Mutating a minibinder against a Burkholderiales aldolase

A methionine in a helical stretch of this aldolase offers a binder a flexible, greasy side chain to lean on. Around it lie aromatic rings, small residues and several acids. The target is an aldolase from Burkholderiales, possibly just one domain of it, and the binder is a 79-residue minibinder. All structures and binding effects here come from computation, and none has been measured.

Target sequence: MRLGELSDAALRAALRDEGLIVATGPFRFRIRSRTEQVFRGLRRLYPEFEIFEQGFSDYAVRVDRVAGLRGHLRPQVAFQFDGFEPFKPLPANHAYALLEWGMNWSMSSHGHHYLLLHAAVLERNGHAIVLPGDPGAGKSTLTAALSLSGYRLLSDEMALIDRDTGLLMPLARPVGLKNKSIDIVRAYSKDAVLGEVAHDTHKGSVAHLRPPAASVRASDASARPAFIVFPRWEEGAELVLTPCAKSAAFMRTAQHAFNYELLGSTGYDLMADLIERCACHELRYSRLPDAIAMFDGLTR

Starting binder: MSKKVRLKLDLVELFLEIMETEKANGFKANDDYYRLRADLQQMRADVLNGVEQDDDDFAYFMELVFAFFRVMGRPTASQ

Here is the predicted structure of the unmutated complex.
Amino acid sequence: MRLGELSDAALRAALRDEGLIVATGPFRFRIRSRTEQVFRGLRRLYPEFEIFEQGFSDYAVRVDRVAGLRGHLRPQVAFQFDGFEPFKPLPANHAYALLEWGMNWSMSSHGHHYLLLHAAVLERNGHAIVLPGDPGAGKSTLTAALSLSGYRLLSDEMALIDRDTGLLMPLARPVGLKNKSIDIVRAYSKDAVLGEVAHDTHKGSVAHLRPPAASVRASDASARPAFIVFPRWEEGAELVLTPCAKSAAFMRTAQHAFNYELLGSTGYDLMADLIERCACHELRYSRLPDAIAMFDGLTR
Amino acid sequence: MSKKVRLKLDLVELFLEIMETEKANGFKANDDYYRLRADLQQMRADVLNGVEQDDDDFAYFMELVFAFFRVMGRPTASQ
């Protein structure tokens, strides 16, 4: 059953009472929330996701209002993981963004069945592209544009590397966009479906792009790593793609691993295998169409 | 030389280059610096002479290198 098949009443009841079990890649989240923001966000962004009325969940999470004096002046919400609150309360209108950040936190803190990289992953013609997440490099805008240009989205924030096969596992969740990227993506494609904008967050204005239905439905189809590309957006830059030495790529990619050292020799072997499977490059660009055309050529 | 062994060699050589660059840029080399450099030089020699590196031992060695690079102010894994 897909979330989009639930009536509004059934979805609200699941979120209020026993929790909605949502499959996101290999993980099942039990989500509870009485907030309208989470209801509207899931309705808009998760219609293609598989749900379960009963059974196990890997993570039980909640986003709900907090009690107290602030509820009269400015309502706040908190994220809970099994009763633990890893974040300070936020304004209630940030509830959906808080859910997405909390789900990322849950996986990065507990998902040690995989080598976990802060990276986007997209695939075309059997070739997966890994985009490690350097701050401010324009990765999420590029990820969104690729997903809207016929690439299969496997991950926006968290690449999952299977310990046994070294393949990339799908985790096609909504793509987080902030500030100018929201309007850039909206203008890039009329097919873009965005959630509500949360204003005045610690990241500025935040919205989420609904993942392509085909990517969500391919939730059990792994992908073969083929390219690691370190993007760097620079206003006015001509597109330049430069080979990157594999030792340098190893170090840079390991900087983005949540659990490399925790996995010991397994972490080293997985990272080394990933690097050896991939042609590694640095990309400098300014215009999305130029970058897309370059990736089309790599994945031909 | 296998691709796995080549990557180990390339990493060790990169680590030696980074240490030399930091020393040239003003890092005050102490006893720990020279011990690590000697260990890296020995590792390089072992790889070139065909001495196999146990993956657990190499992974542990990488942790020691990353810990020292944090002292020098270099980015490392799992920061």

Mutations are always in the binder, and every residue mentioned with a number above 100 belongs to the target. The starting binder, which the modelling cannot place confidently on the target, is the first running best.

The first design makes Asp10→Gln in helix 1, where no contacts can yet be assigned. The thing to know about this mutation is that it is predicted to weaken the interaction. The binder still has no reliable placement, so the result is uncertain and has no structural explanation. Asp10 stays.

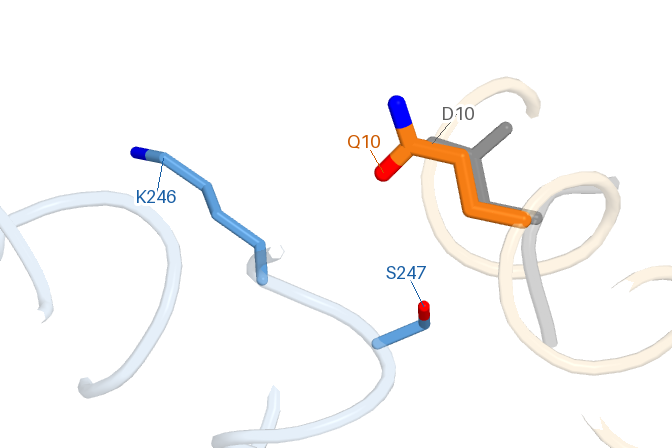
Asp10→Gln near target Lys246 and Ser247, with the old side chain gray, the new one orange and target residues blue. The close-ups each come from a single predicted structure, whose polar contacts are dashed; the text goes by what most predictions agree on, which may be fewer bonds.

Next is Ser78→Trp in the C-terminal loop, again with no known contacts. For this mutation, predicted binding is steady. The docking remains uncertain, so a large aromatic ring here is evidently not enough to anchor the binder, and it is not kept.

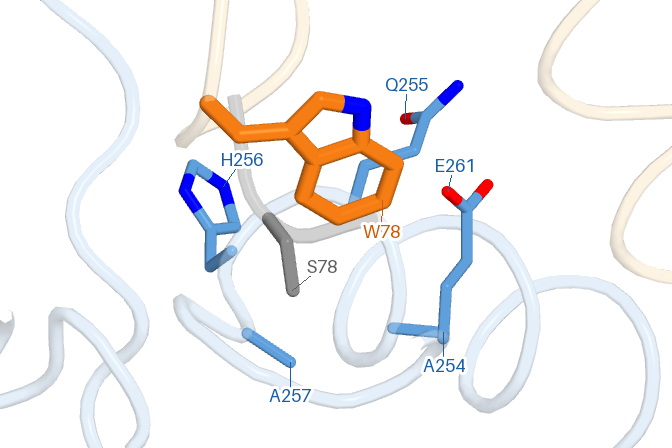
Ser78→Trp near target Ala254, Gln255, His256, Ala257 and Glu261, with the old binder laid onto the new pose.

Thr21→Glu in helix 1 comes together with Ala77→Val in the C-terminal loop, and neither old residue has a dependable partner. When introduced into this binder, the pair improves predicted binding. There is now a credible complex, with Val77 resting against target Ala254, Tyr260 and Glu261, while Glu21 makes no lasting contact. Valine's extra nonpolar surface may help seat the loop, but neither mutation is tried alone, so the credit is shared. This becomes the running best.

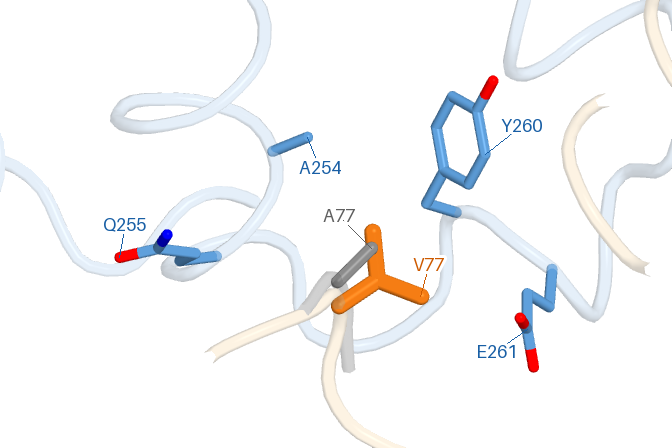
Ala77→Val with target Ala254, Gln255, Tyr260 and Glu261.

Arg70→Leu replaces a helix 3 arginine that forms a salt bridge with target Glu261. The modelled interaction weakens, and the binder's position becomes uncertain again. Leucine cannot pair with a carboxylate, so the lost bridge is the likely cause. Arg70 stays.

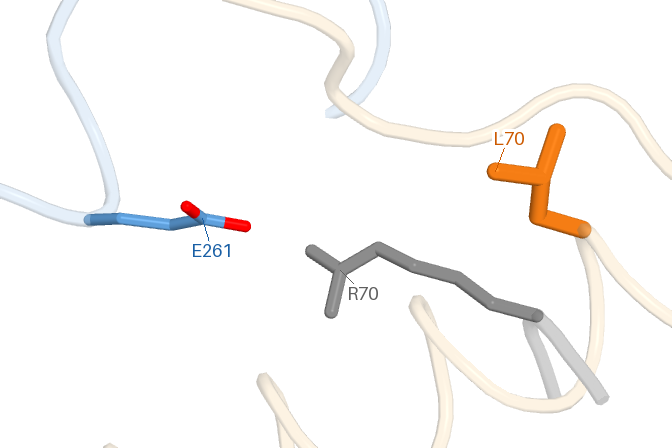
Arg70→Leu with target Glu261.

Asp10→Leu changes a residue that now just grazes target Ser247. For this mutation, computed binding is about the same. Leucine only brushes Ser247 too, which suggests the position is too peripheral for added hydrophobic surface to pay off. The running best is unchanged.

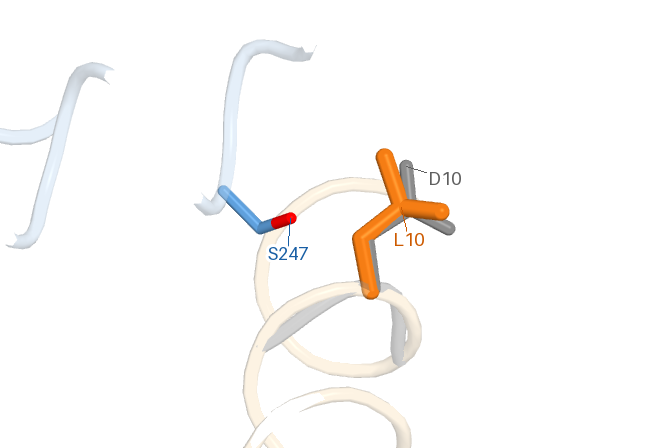
Asp10→Leu with target Ser247.

The next design combines Asp10→Leu with Leu14→Phe, one helical turn along. Asp10 skims target Ser247, while Leu14 sits firmly against it. Together the mutations severely impair predicted binding, and no trustworthy complex remains. Since Asp10→Leu is neutral alone, suspicion falls on Phe14, whose rigid ring may not fit where leucine does. Both are dropped.

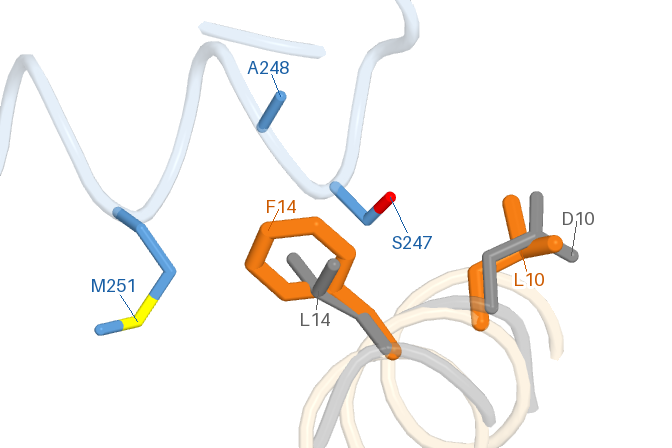
Leu14→Phe and Asp10→Leu with target Ser247, Ala248 and Met251.

Lys3→Arg alters a residue at the start of helix 1 that is only just in reach of target Glu276. It is predicted to leave the interaction essentially alone. Arginine keeps the positive charge and the same marginal contact, so there is probably little to gain or lose. Lys3 stays.

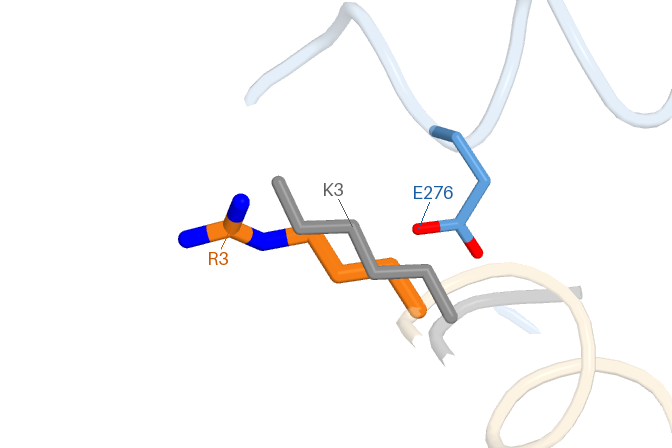
Lys3→Arg with target Glu276.

Leu11→Pro changes a helix 1 residue nestled against target Ser247, Phe250 and Met251. For this mutation, predicted binding is much lower, and the binder can no longer be placed with confidence. Proline lacks the backbone NH that a helix needs for hydrogen bonding, so it probably distorts helix 1 right where it meets the target. It is discarded.

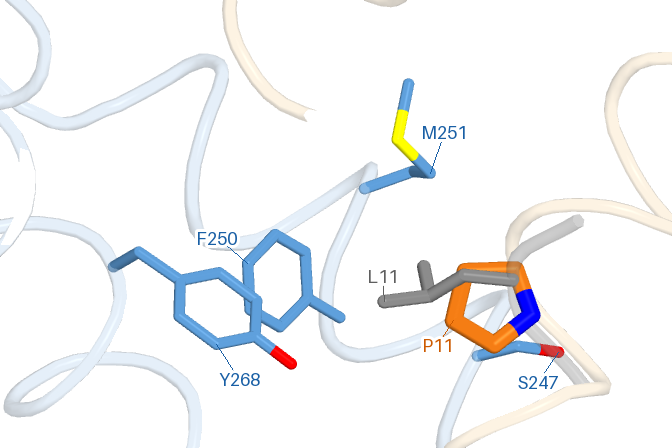
Leu11→Pro with target Ser247, Phe250, Met251 and Tyr268, the variant laid onto the earlier design's pose.

Arg70→Asp returns to the arginine paired with target Glu261. When introduced into this binder, it impairs modelled binding and leaves the docking uncertain. Aspartate might repel the glutamate, but neutral leucine also does worse, so the simplest reading of both is the missing positive charge. Arg70 is retained.

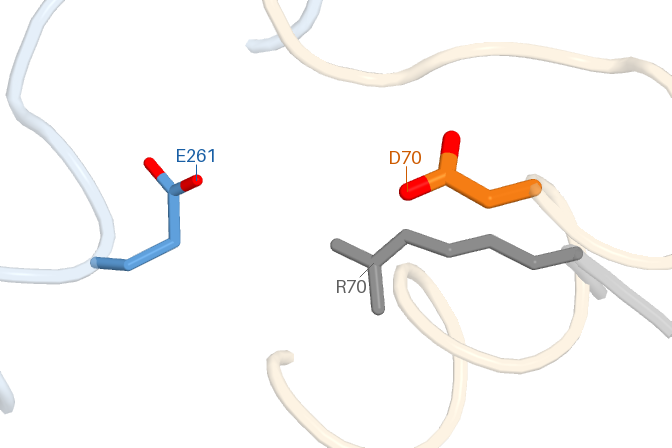
Arg70→Asp with target Glu261.

Ala59→Ser adds a hydroxyl to a helix 3 residue lying against target Ser265 and Tyr268. The thing to know about this one is that it greatly strengthens the predicted interaction. Ser59 sits against Gly264 and hydrogen bonds to the backbone of Ser265, a job that suits a small polar side chain.

The effects spread further. Binder Lys4 gains a salt bridge with target Asp269, plus packing and a backbone hydrogen bond with Tyr268, and binder Asp55 no longer sits close to the like charge of Asp269. A hydrogen bond from Asp56 to Ser265 is lost, as is the packing of Phe66 on Met251. The gain probably reflects this resettling as well as the new bond. This design is now the running best.

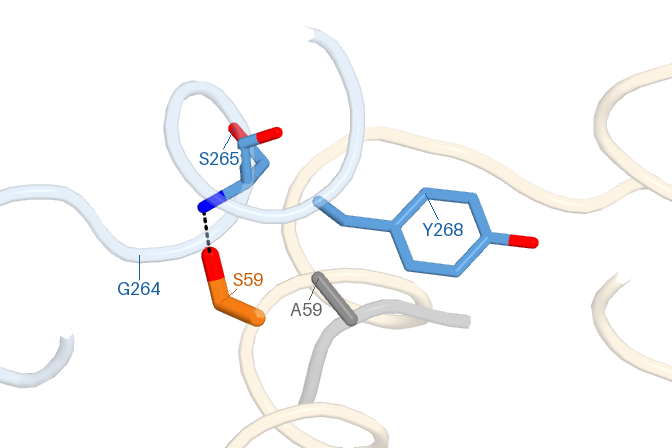
Ala59→Ser with target Gly264, Ser265 and Tyr268.

Leu14→His replaces a leucine that now lies against both Ser247 and Ala248 on the target. For this mutation, computed binding is far lower. Histidine keeps both contacts and even hydrogen bonds to Ser247, and binder Phe66 gains a backbone hydrogen bond to Tyr260, but Leu7 comes off Ser247. The contacts alone don't explain so large a drop, though a flat ring may be a poor fit here, as with phenylalanine. Leu14 stays.

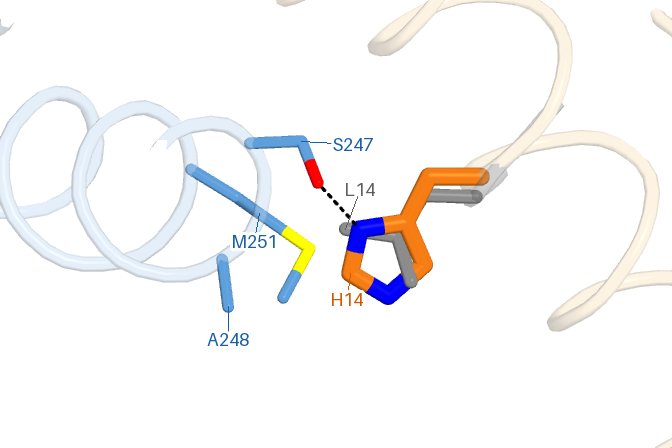
Leu14→His with target Ser247, Ala248 and Met251.

Lys3→Gln is then paired with Leu14→Val. The lysine is at the fringe of target Glu276, and the leucine covers Ser247 and Ala248. The pair sharply impairs predicted binding. Gln3 remains marginal, while Val14 loses Ala248 and scarcely reaches Ser247. Leu7 again leaves Ser247, and new packing of binder Val65 on Tyr260 and Phe66 on Glu261 does not compensate. Valine is plausibly too short, although the lost charge at position 3 could contribute. Neither is kept.

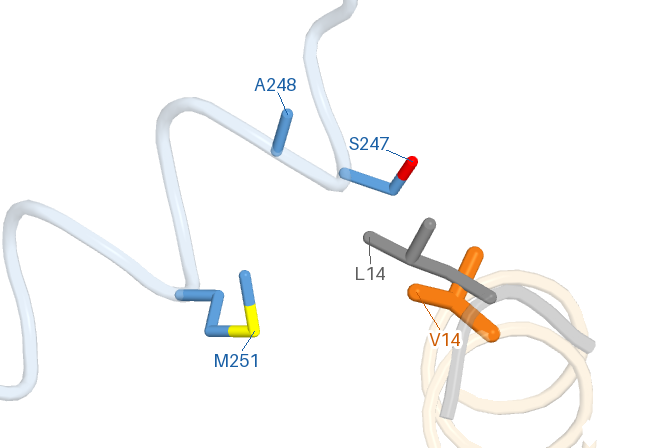
Leu14→Val with target Ser247, Ala248 and Met251.

Leu7→Asn changes a helix 1 residue tucked among target Lys246, Ser247, Phe250 and Ala272. It is predicted to weaken the interaction greatly. Asn7 trades that packing for a hydrogen bond to Tyr268, while binder Lys3 gains a salt bridge with Glu276 and Phe66 meets Glu261. These additions apparently cannot replace a well-fitted hydrophobic side chain, and Leu7 stays.

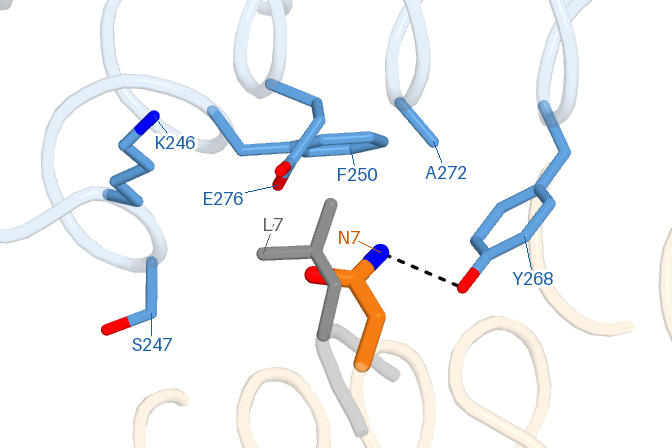
Leu7→Asn with target Lys246, Ser247, Phe250, Tyr268, Ala272 and Glu276.

Leu11→Val shortens the side chain facing target Ser247, Phe250 and Met251. For this mutation, predicted binding is higher. Val11 keeps Ser247 and Phe250 but gives up Met251. Meanwhile binder Leu7 swaps Ser247 for Ile275, and Phe61 reaches Phe250. A smaller hydrophobic residue may let its neighbours settle in without disrupting the backbone as proline would. This becomes the running best.

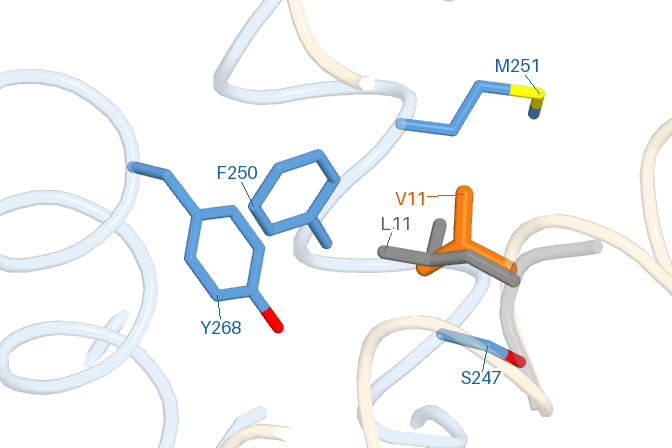
Leu11→Val with target Ser247, Phe250, Met251 and Tyr268.

Another design combines Phe66→Tyr in helix 3 with Val77→Ala in the loop. Phe66 rests on target Tyr260 and makes a backbone hydrogen bond to it. Val77 by now touches His118, His256, Ala257 and Phe258, and its backbone bonds to that of Gln255. When introduced into this binder, the pair has no clear effect on predicted binding. Tyr66 keeps the packing but loses the hydrogen bond. Ala77 loses His118 and Ala257 but keeps the rest, including the backbone bond, which needs no particular side chain. Valine may not be essential at this stage, though the two mutations could offset each other. Neither is carried forward.

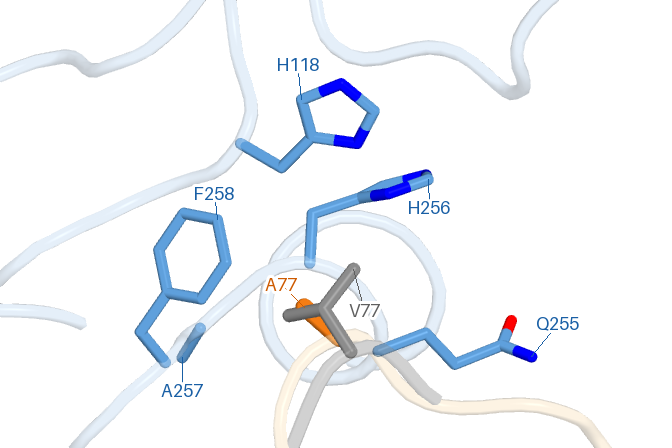
Val77→Ala with target His118, Gln255, His256, Ala257 and Phe258.

The best design overall carries Leu11→Val, Thr21→Glu, Ala59→Ser and Ala77→Val. It is predicted to bind far better than the start, with a confidently modelled interface.

Final binder: MSKKVRLKLDVVELFLEIMEEEKANGFKANDDYYRLRADLQQMRADVLNGVEQDDDDFSYFMELVFAFFRVMGRPTVSQ

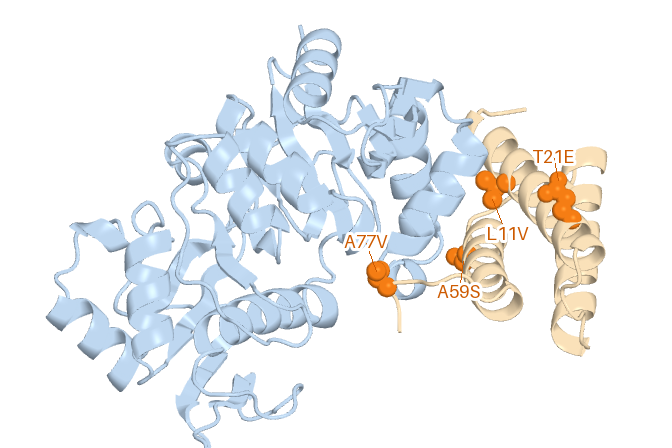
The whole final complex, with the target pale blue, the binder pale orange and side chains that differ from the start as orange spheres.

The predictions favor a hydrophobic face over target Phe250, Met251, Tyr260 and Tyr268. Helix 1 supplies Leu7, Val11, Leu14, Phe15 and Ile18, and helix 3 adds Phe58, Phe61, Met62, Phe66 and Phe69, though several of these are never varied. Size matters: valine beats leucine at position 11, while every design that replaces Leu14 does much worse.

Around that face, the models favor a small hydroxyl at position 59 for the backbone of target Ser265, and they pair Lys4 with Asp269 and the backbone at position 77 with Gln255. Arginine is preferred at position 70 in the earlier designs, although its bridge to Glu261 is not among the final contacts. Positions 3 and 10 offer no gain with the residues tried. What the predictions warn against is proline within helix 1, a polar residue in place of Leu7, and a ring or a shorter side chain in place of Leu14, even when the swap brings a new hydrogen bond.